Interviewer: The surface this nanobody covers is a mostly helical patch, with neighbouring loops and a short stretch of strand, on the bacterial hydrogenase nickel incorporation protein HypA.

The target sequence is: MHELSLLNDLFKKIETVVMDNNAERATHVTVQLGALAHISPNHLREHFDQAKPGTSAENADLEVHLTEQNHPQAQDIMLESIEVE

The starting nanobody is: QVQLQESGGGLVQPGGSLRLSCAASGFTFDDLIMSWVRQAPGEGREWVSSISYSGRYALYAKSVKGRFTIARDNVKNTLYLLMDSLKSDDTAVYYCAKGLGPPSESFTSWGQGTQVTVSS

Modelled complex:
């Protein structure tokens, strides 16, 4: 439900960036994970790795940065950067 | 309301070809990965293929790789499955589905399906 929606949004953003840069695929994806997301970085990596086949991120590594507790954003996952090839 | 309408099925001989279509409405089509699944008589549903948001990336079940091609048209909100080199084992009702593919268990909606029958 919430977790699936967050992953779907992330993968769509990644594909948009890859296409906007006229690239073939992402190789490294860095995200900020909100303190209120109710998912651990390890859990997020597991789900990302399971869902990335057939997407622009199929061969990408995921790097997760936890937000500081006083971060104003209530967002669950924010795309920080993407490396493409 | 989400609506998915499959069409293009039929009776073909082994080695033949068919093109399935799925008209989608009631949701933002290009926000979702789309998939084909099939169900043979007396069996559970089997994932066949998935296609990414833009249509640029596709994934196929081992049993159909090299023979089937998935495609989407985000202007017409239509999903396609081009089936070549059909075999009797491909006989099934084919459904289009929204949601993530086989790494996830979540297909959230299906159409009524279109029957494909491969027999000599």
């Amino acid at each position: 439900m919430h977790e699936l929606s967050l992953l779907n949004d992330l993968f769509k953003k990644i594909e948009t960036v890859v296409m906007d840069n006229n690239a073939e695929r992402a190789t490294h994806v860095t995200v900020q994970l909100g303190a209120l997301a109710h998912i651990s970085p390890n859990h997020l990596r597991e789900h990302f790795d399971q869902a990335k086949p057939g997407t622009s991120a199929e061969n990408a590594d995921l790097e997760v940065h936890l937000t500081e507790q006083n971060h104003p954003q209530a967002q669950d996952i924010m795309l920080e950067s993407i490396e493409v090839e | 309301q989400v609506q998915l309408q499959e069409s293009g099925g039929g009776l073909v001989q082994p080695g033949g070809s068919l093109r399935l279509s799925c008209a989608a409405s009631g949701f933002t089509f290009d926000d979702l990965i789309m998939s084909w699944v099939r169900q043979a008589p007396g069996e559970g549903r089997e994932w066949v293929s998935s296609i990414s948001y833009s249509g640029r990336y596709a994934l196929y079940a081992k049993s159909v790789k090299g023979r089937f091609t998935i495609a989407r048209d985000n202007v017409k909100n239509t999903l396609y499955l081009l089936m070549d080199s059909l075999k009797s084992d491909d006989t099934a009702v084919y459904y289009c589905a929204k949601g993530l593919g086989p790494p996830s268990e979540s297909f959230t909606s299906w159409g009524q399906g279109t029957q494909v029958t491969v027999s000599s």

How do they meet?

Designer: All structures and binding effects here are predicted by computer rather than measured. With each chain numbered sequentially, the binder's CDR1 loop meets target N8 and K12, CDR2 surrounds target E15, and CDR3 reaches target L4 and Q50. Each round changes the incumbent, the best design so far.

Interviewer: What does L100->H do in the binder's CDR3?

Designer: It scores below the incumbent. Leucine rests against target L4, while the histidine variant cannot be placed reliably. A polar ring may suit that greasy neighbour poorly.

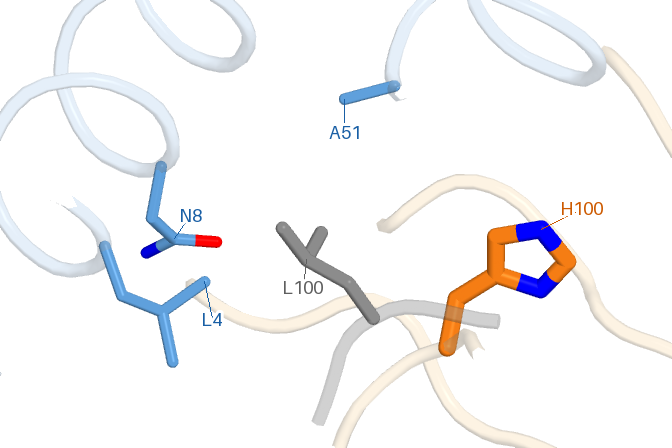
L100->H is overlaid on the earlier pose near target L4, N8 and A51, with the old side chain gray, the new one orange and target residues blue. Only one of the repeated predictions is pictured each time, with dashes for its possible hydrogen bonds; only those that persist from model to model count as bonds in the text.

Interviewer: And Y53->T, in CDR2?

Designer: It is predicted to weaken binding. Tyrosine lies across target N8, F11, K12 and E15, and hydrogen-bonds to N8. The variant has no dependable structure, but threonine is probably too short to cover that stretch of helix.

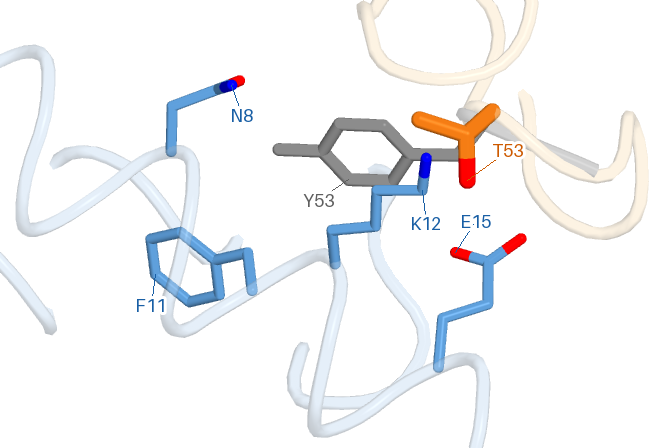
Y53->T is overlaid on the earlier pose beside target N8, F11, K12 and E15.

Interviewer: What about L59->G, in the same loop?

Designer: It scores about level, so leucine stays. Packing against target P53 fades, but binder W47 takes it up, and binder S52 and Y53 gain hydrogen bonds to the target backbone. These gains may offset the losses, which include binder D30's bond to target K12 and Y53's packing against target E15.

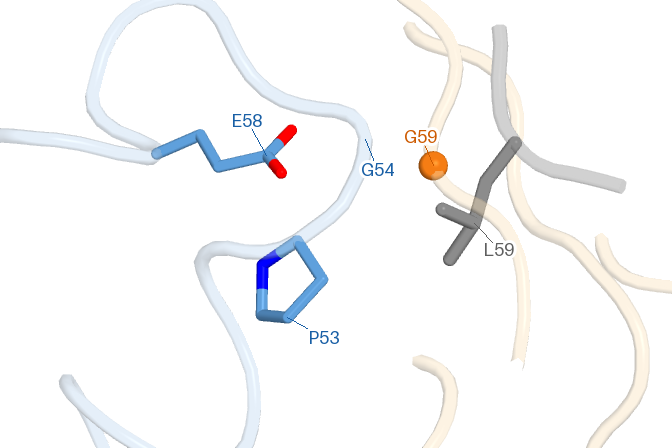
L59->G is shown with target P53, G54 and E58.

Interviewer: How does Y53->F fare?

Designer: It is predicted to be harmless, though it isn't adopted. Phenylalanine loses the hydrogen bonds to target N8 but keeps the same packing. Alongside threonine's result, that suggests the ring matters more than the hydroxyl.

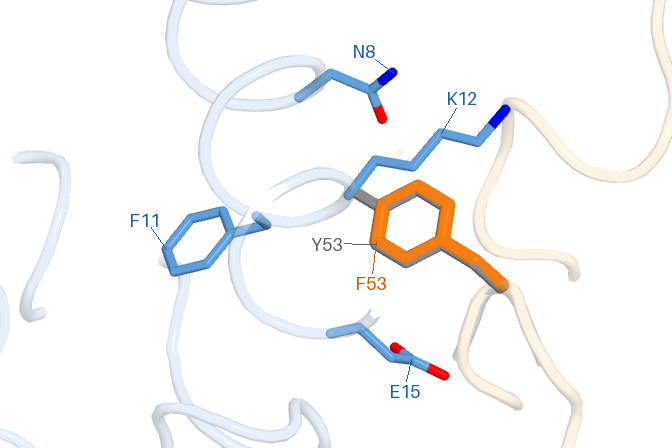
Y53->F is shown with target N8, F11, K12 and E15.

Interviewer: Next door, what does S54->R do?

Designer: The change is predicted to be harmful. Serine hydrogen-bonds to target E15 through both backbone and side chain, and touches target M19. Arginine leaves the pose uncertain, and may be too bulky for that close arrangement.

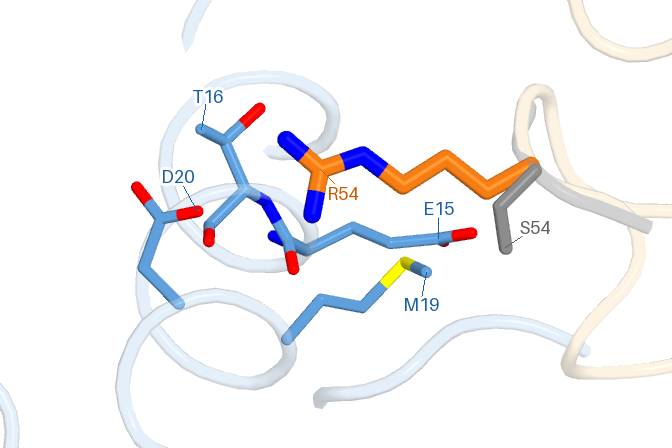
S54->R is overlaid on the earlier pose near target E15, T16, M19 and D20.

Interviewer: And Y57->R, also in CDR2?

Designer: It scores below the incumbent. Tyrosine sits against target E15, T55 and S56 and hydrogen-bonds to the backbone of target E24. No trustworthy pose emerges for arginine, whose flexible chain plausibly substitutes poorly for a flat ring.

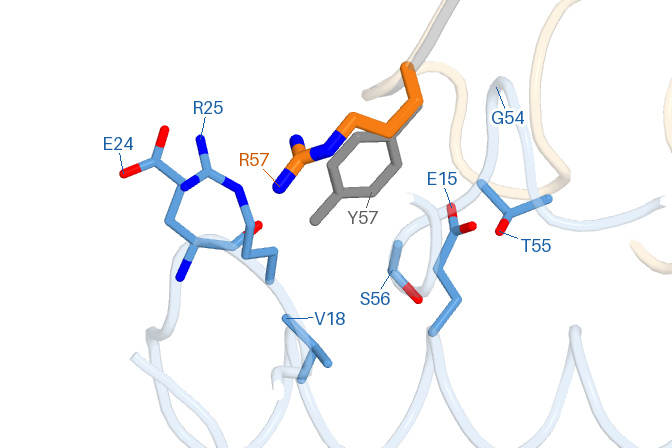
Y57->R is overlaid on the earlier pose near target E15, E24, T55 and S56.

Interviewer: What about Y57->V?

Designer: That is also predicted to weaken binding, again without a reliable pose. Valine is hydrophobic, but presumably lacks the reach for tyrosine's contacts, and it has no hydroxyl.

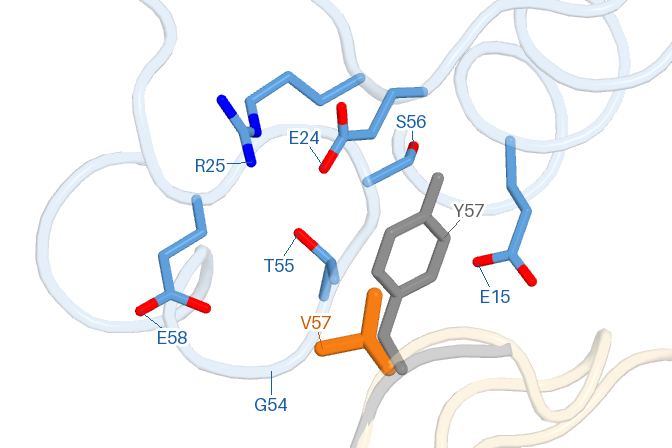
Y57->V is overlaid on the earlier pose near target E15, E24, T55 and S56.

Interviewer: In CDR1, what comes of L32->Y?

Designer: It scores far above the starting design and becomes the incumbent. Both side chains only graze target N8, so the contacts don't explain the gain.

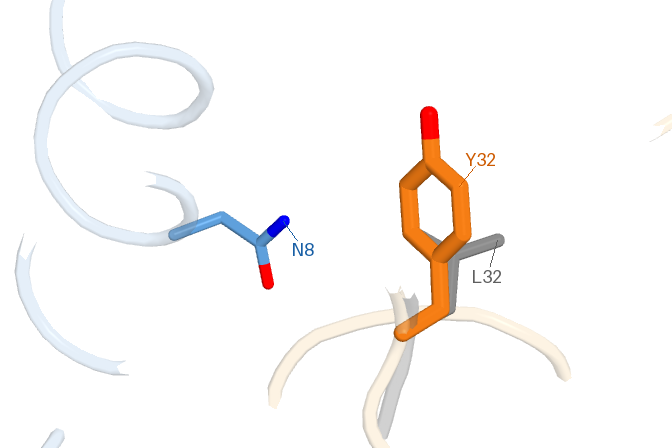
L32->Y is shown with target N8.

Interviewer: Back in CDR2, how does S54->G do?

Designer: It is predicted to weaken binding greatly. Glycine keeps the backbone hydrogen bond to target E15 but loses the side-chain one. Since arginine also scores lower, the position seems to need a small side chain that can donate a bond to the carboxylate.

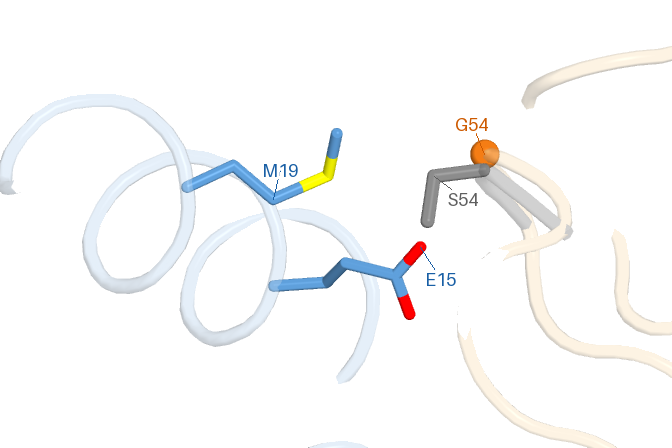
S54->G is shown with target E15 and M19.

Interviewer: What does S106->F do in CDR3?

Designer: It is predicted to strengthen binding greatly, and is carried forward with Y32. Serine contacts only target L4, whereas phenylalanine also reaches H47, Q50 and A51. Binder L100 gains contact with target A51 too. The large ring probably buries helical surface that serine leaves open.

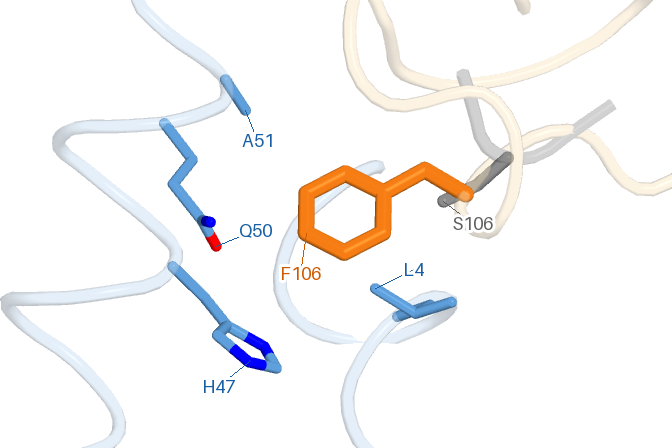
S106->F is shown with target L4, H47, Q50 and A51.

Interviewer: And nearby S104->L?

Designer: It is predicted to be helpful and joins the incumbent. Neither residue makes lasting contact with the target, so the reason is unclear.

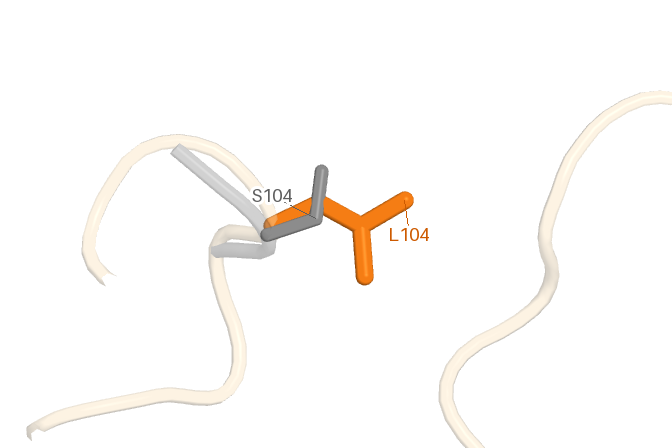
S104->L is shown with no target residue close enough to draw.

Interviewer: What about D30->E, in CDR1?

Designer: It scores level, and aspartate stays. The backbone hydrogen bond to target K12 gives way to a glancing contact, with the negative charge preserved. That bond appears dispensable.

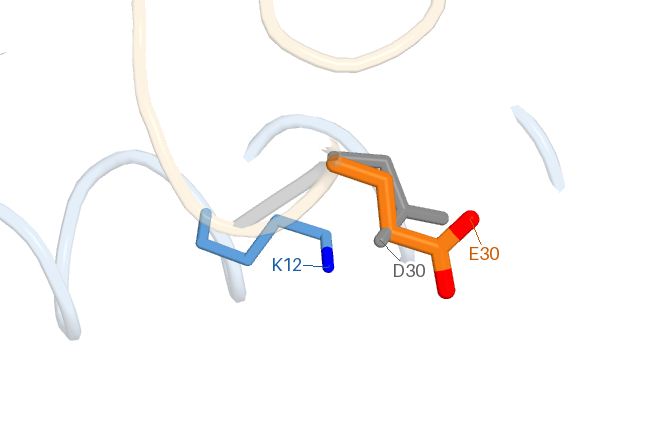
D30->E is shown with target K12.

Interviewer: How does A58->R fare in CDR2?

Designer: It is predicted to be harmless, but isn't kept. Either residue merely brushes target G54, and a new contact between binder R56 and target M19 brings no evident benefit.

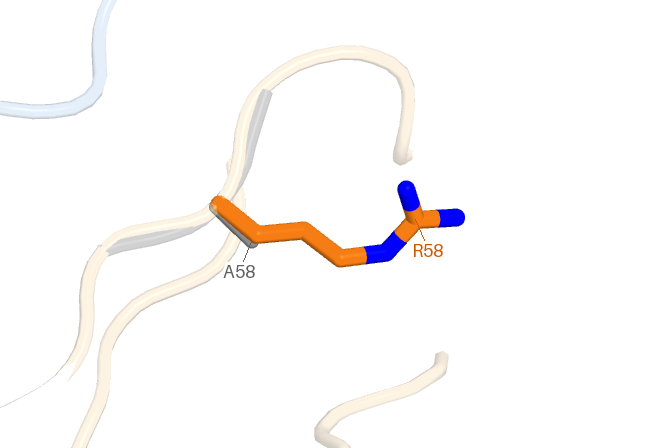
A58->R is shown with no target residue close enough to draw.

Interviewer: And L59->I?

Designer: It scores about the same, leaving the incumbent in place. Both isomers lie against target P53 and G54. Given the glycine round, this position looks tolerant.

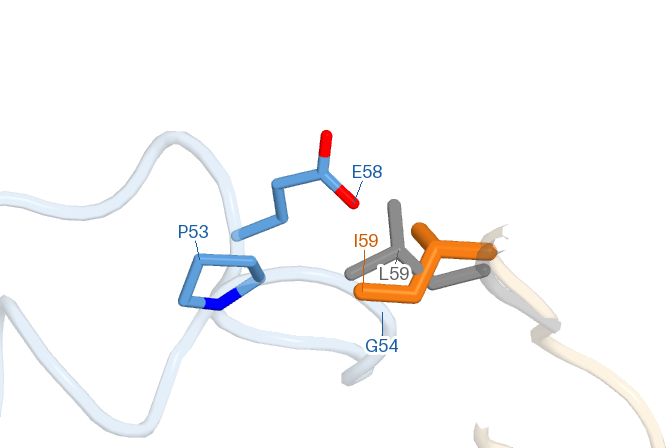
L59->I is shown with target P53, G54 and E58.

Interviewer: What happens with G101->Q, in CDR3?

Designer: It is predicted to be harmful. Glycine skims target Q50 and A51, while glutamine hydrogen-bonds to the backbone of target P53. However, binder L100 loses target F11 and A51, and binder F106 loses target Q50. Fitting a side chain here may shift the loop, costing more packing than the bond repays.

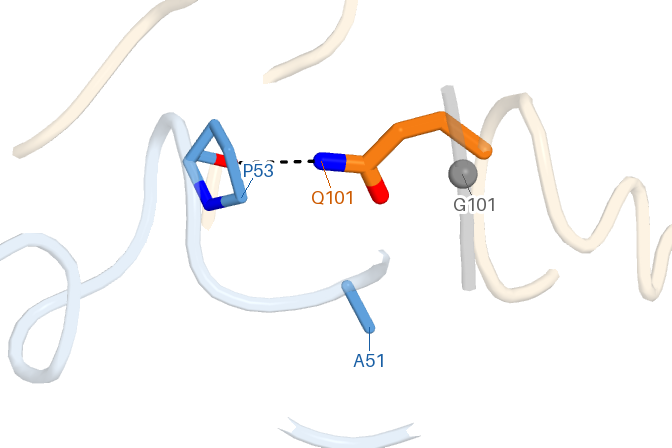
G101->Q is shown with target A51 and P53.

Interviewer: And S52->Q, in CDR2?

Designer: It scores far below the incumbent. Serine's hydrogen bond to target E15 disappears, and glutamine instead leans on target E15 and T55 and bonds to the backbone of S56. Binder P102 gains target P53, but binder Y57 loses target R25 and T55, and binder D30 loses its bond to target K12. The longer side chain likely disrupts a close fit around E15.

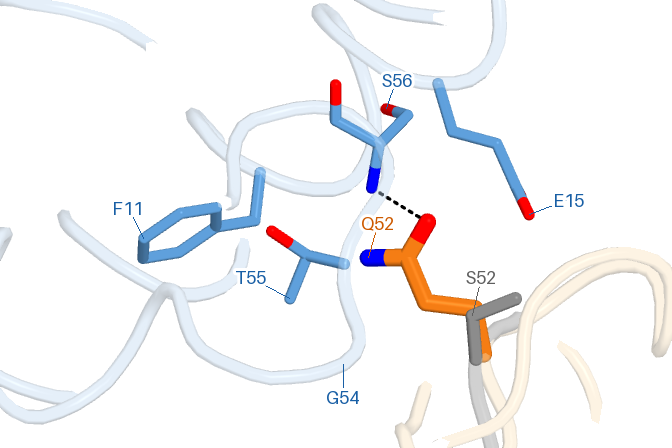
S52->Q is shown with target F11, E15, G54, T55 and S56.

Interviewer: What does G55->A do in that loop?

Designer: It is predicted to leave binding about unchanged, so glycine stays. Both residues hardly meet target E15, and there seems to be room for a methyl group.

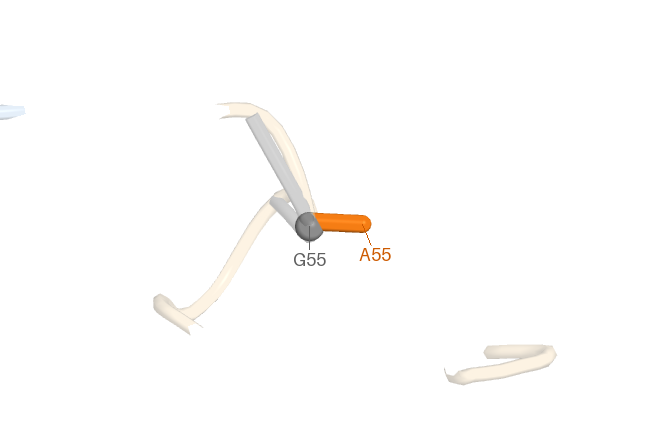
G55->A is shown with no target residue close enough to draw.

Interviewer: Which design comes out best overall?

Designer: The one carrying L32->Y/S104->L/S106->F. It scores far above the start, and its interface is predicted with confidence.

Its sequence is: QVQLQESGGGLVQPGGSLRLSCAASGFTFDDYIMSWVRQAPGEGREWVSSISYSGRYALYAKSVKGRFTIARDNVKNTLYLLMDSLKSDDTAVYYCAKGLGPPLEFFTSWGQGTQVTVSS

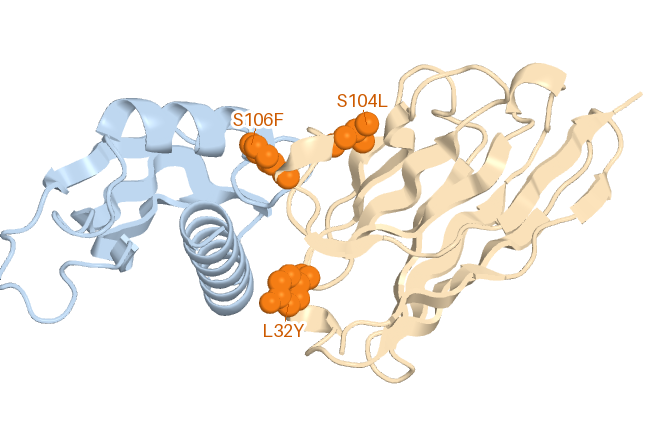
The final complex shows the target in pale blue and the binder in pale orange, with side chains that differ from the start as orange spheres.

Interviewer: So what does this target want from a binder?

Designer: The predictions favor small hydrogen-bond donors at binder S52 and S54, both directed at target E15. They favor aromatic rings on either side: tyrosine or phenylalanine at binder position 53 along the helix, and tyrosine at 57 against the strand and loop. In CDR3 they favor hydrophobic packing, with binder L100 against target L7, N8, F11 and A51, and binder F106 across target L4, H47, Q50 and A51. Binder Y32 and L104 are favored too, for reasons the contacts leave open.

Binder positions 30, 55, 58 and 59 tolerate the changes tried. The predictions argue against lengthening either serine, stripping the hydroxyl from S54, giving up the CDR2 rings at 53 and 57, putting histidine at 100, or crowding G101 to gain a hydrogen bond at the expense of packing.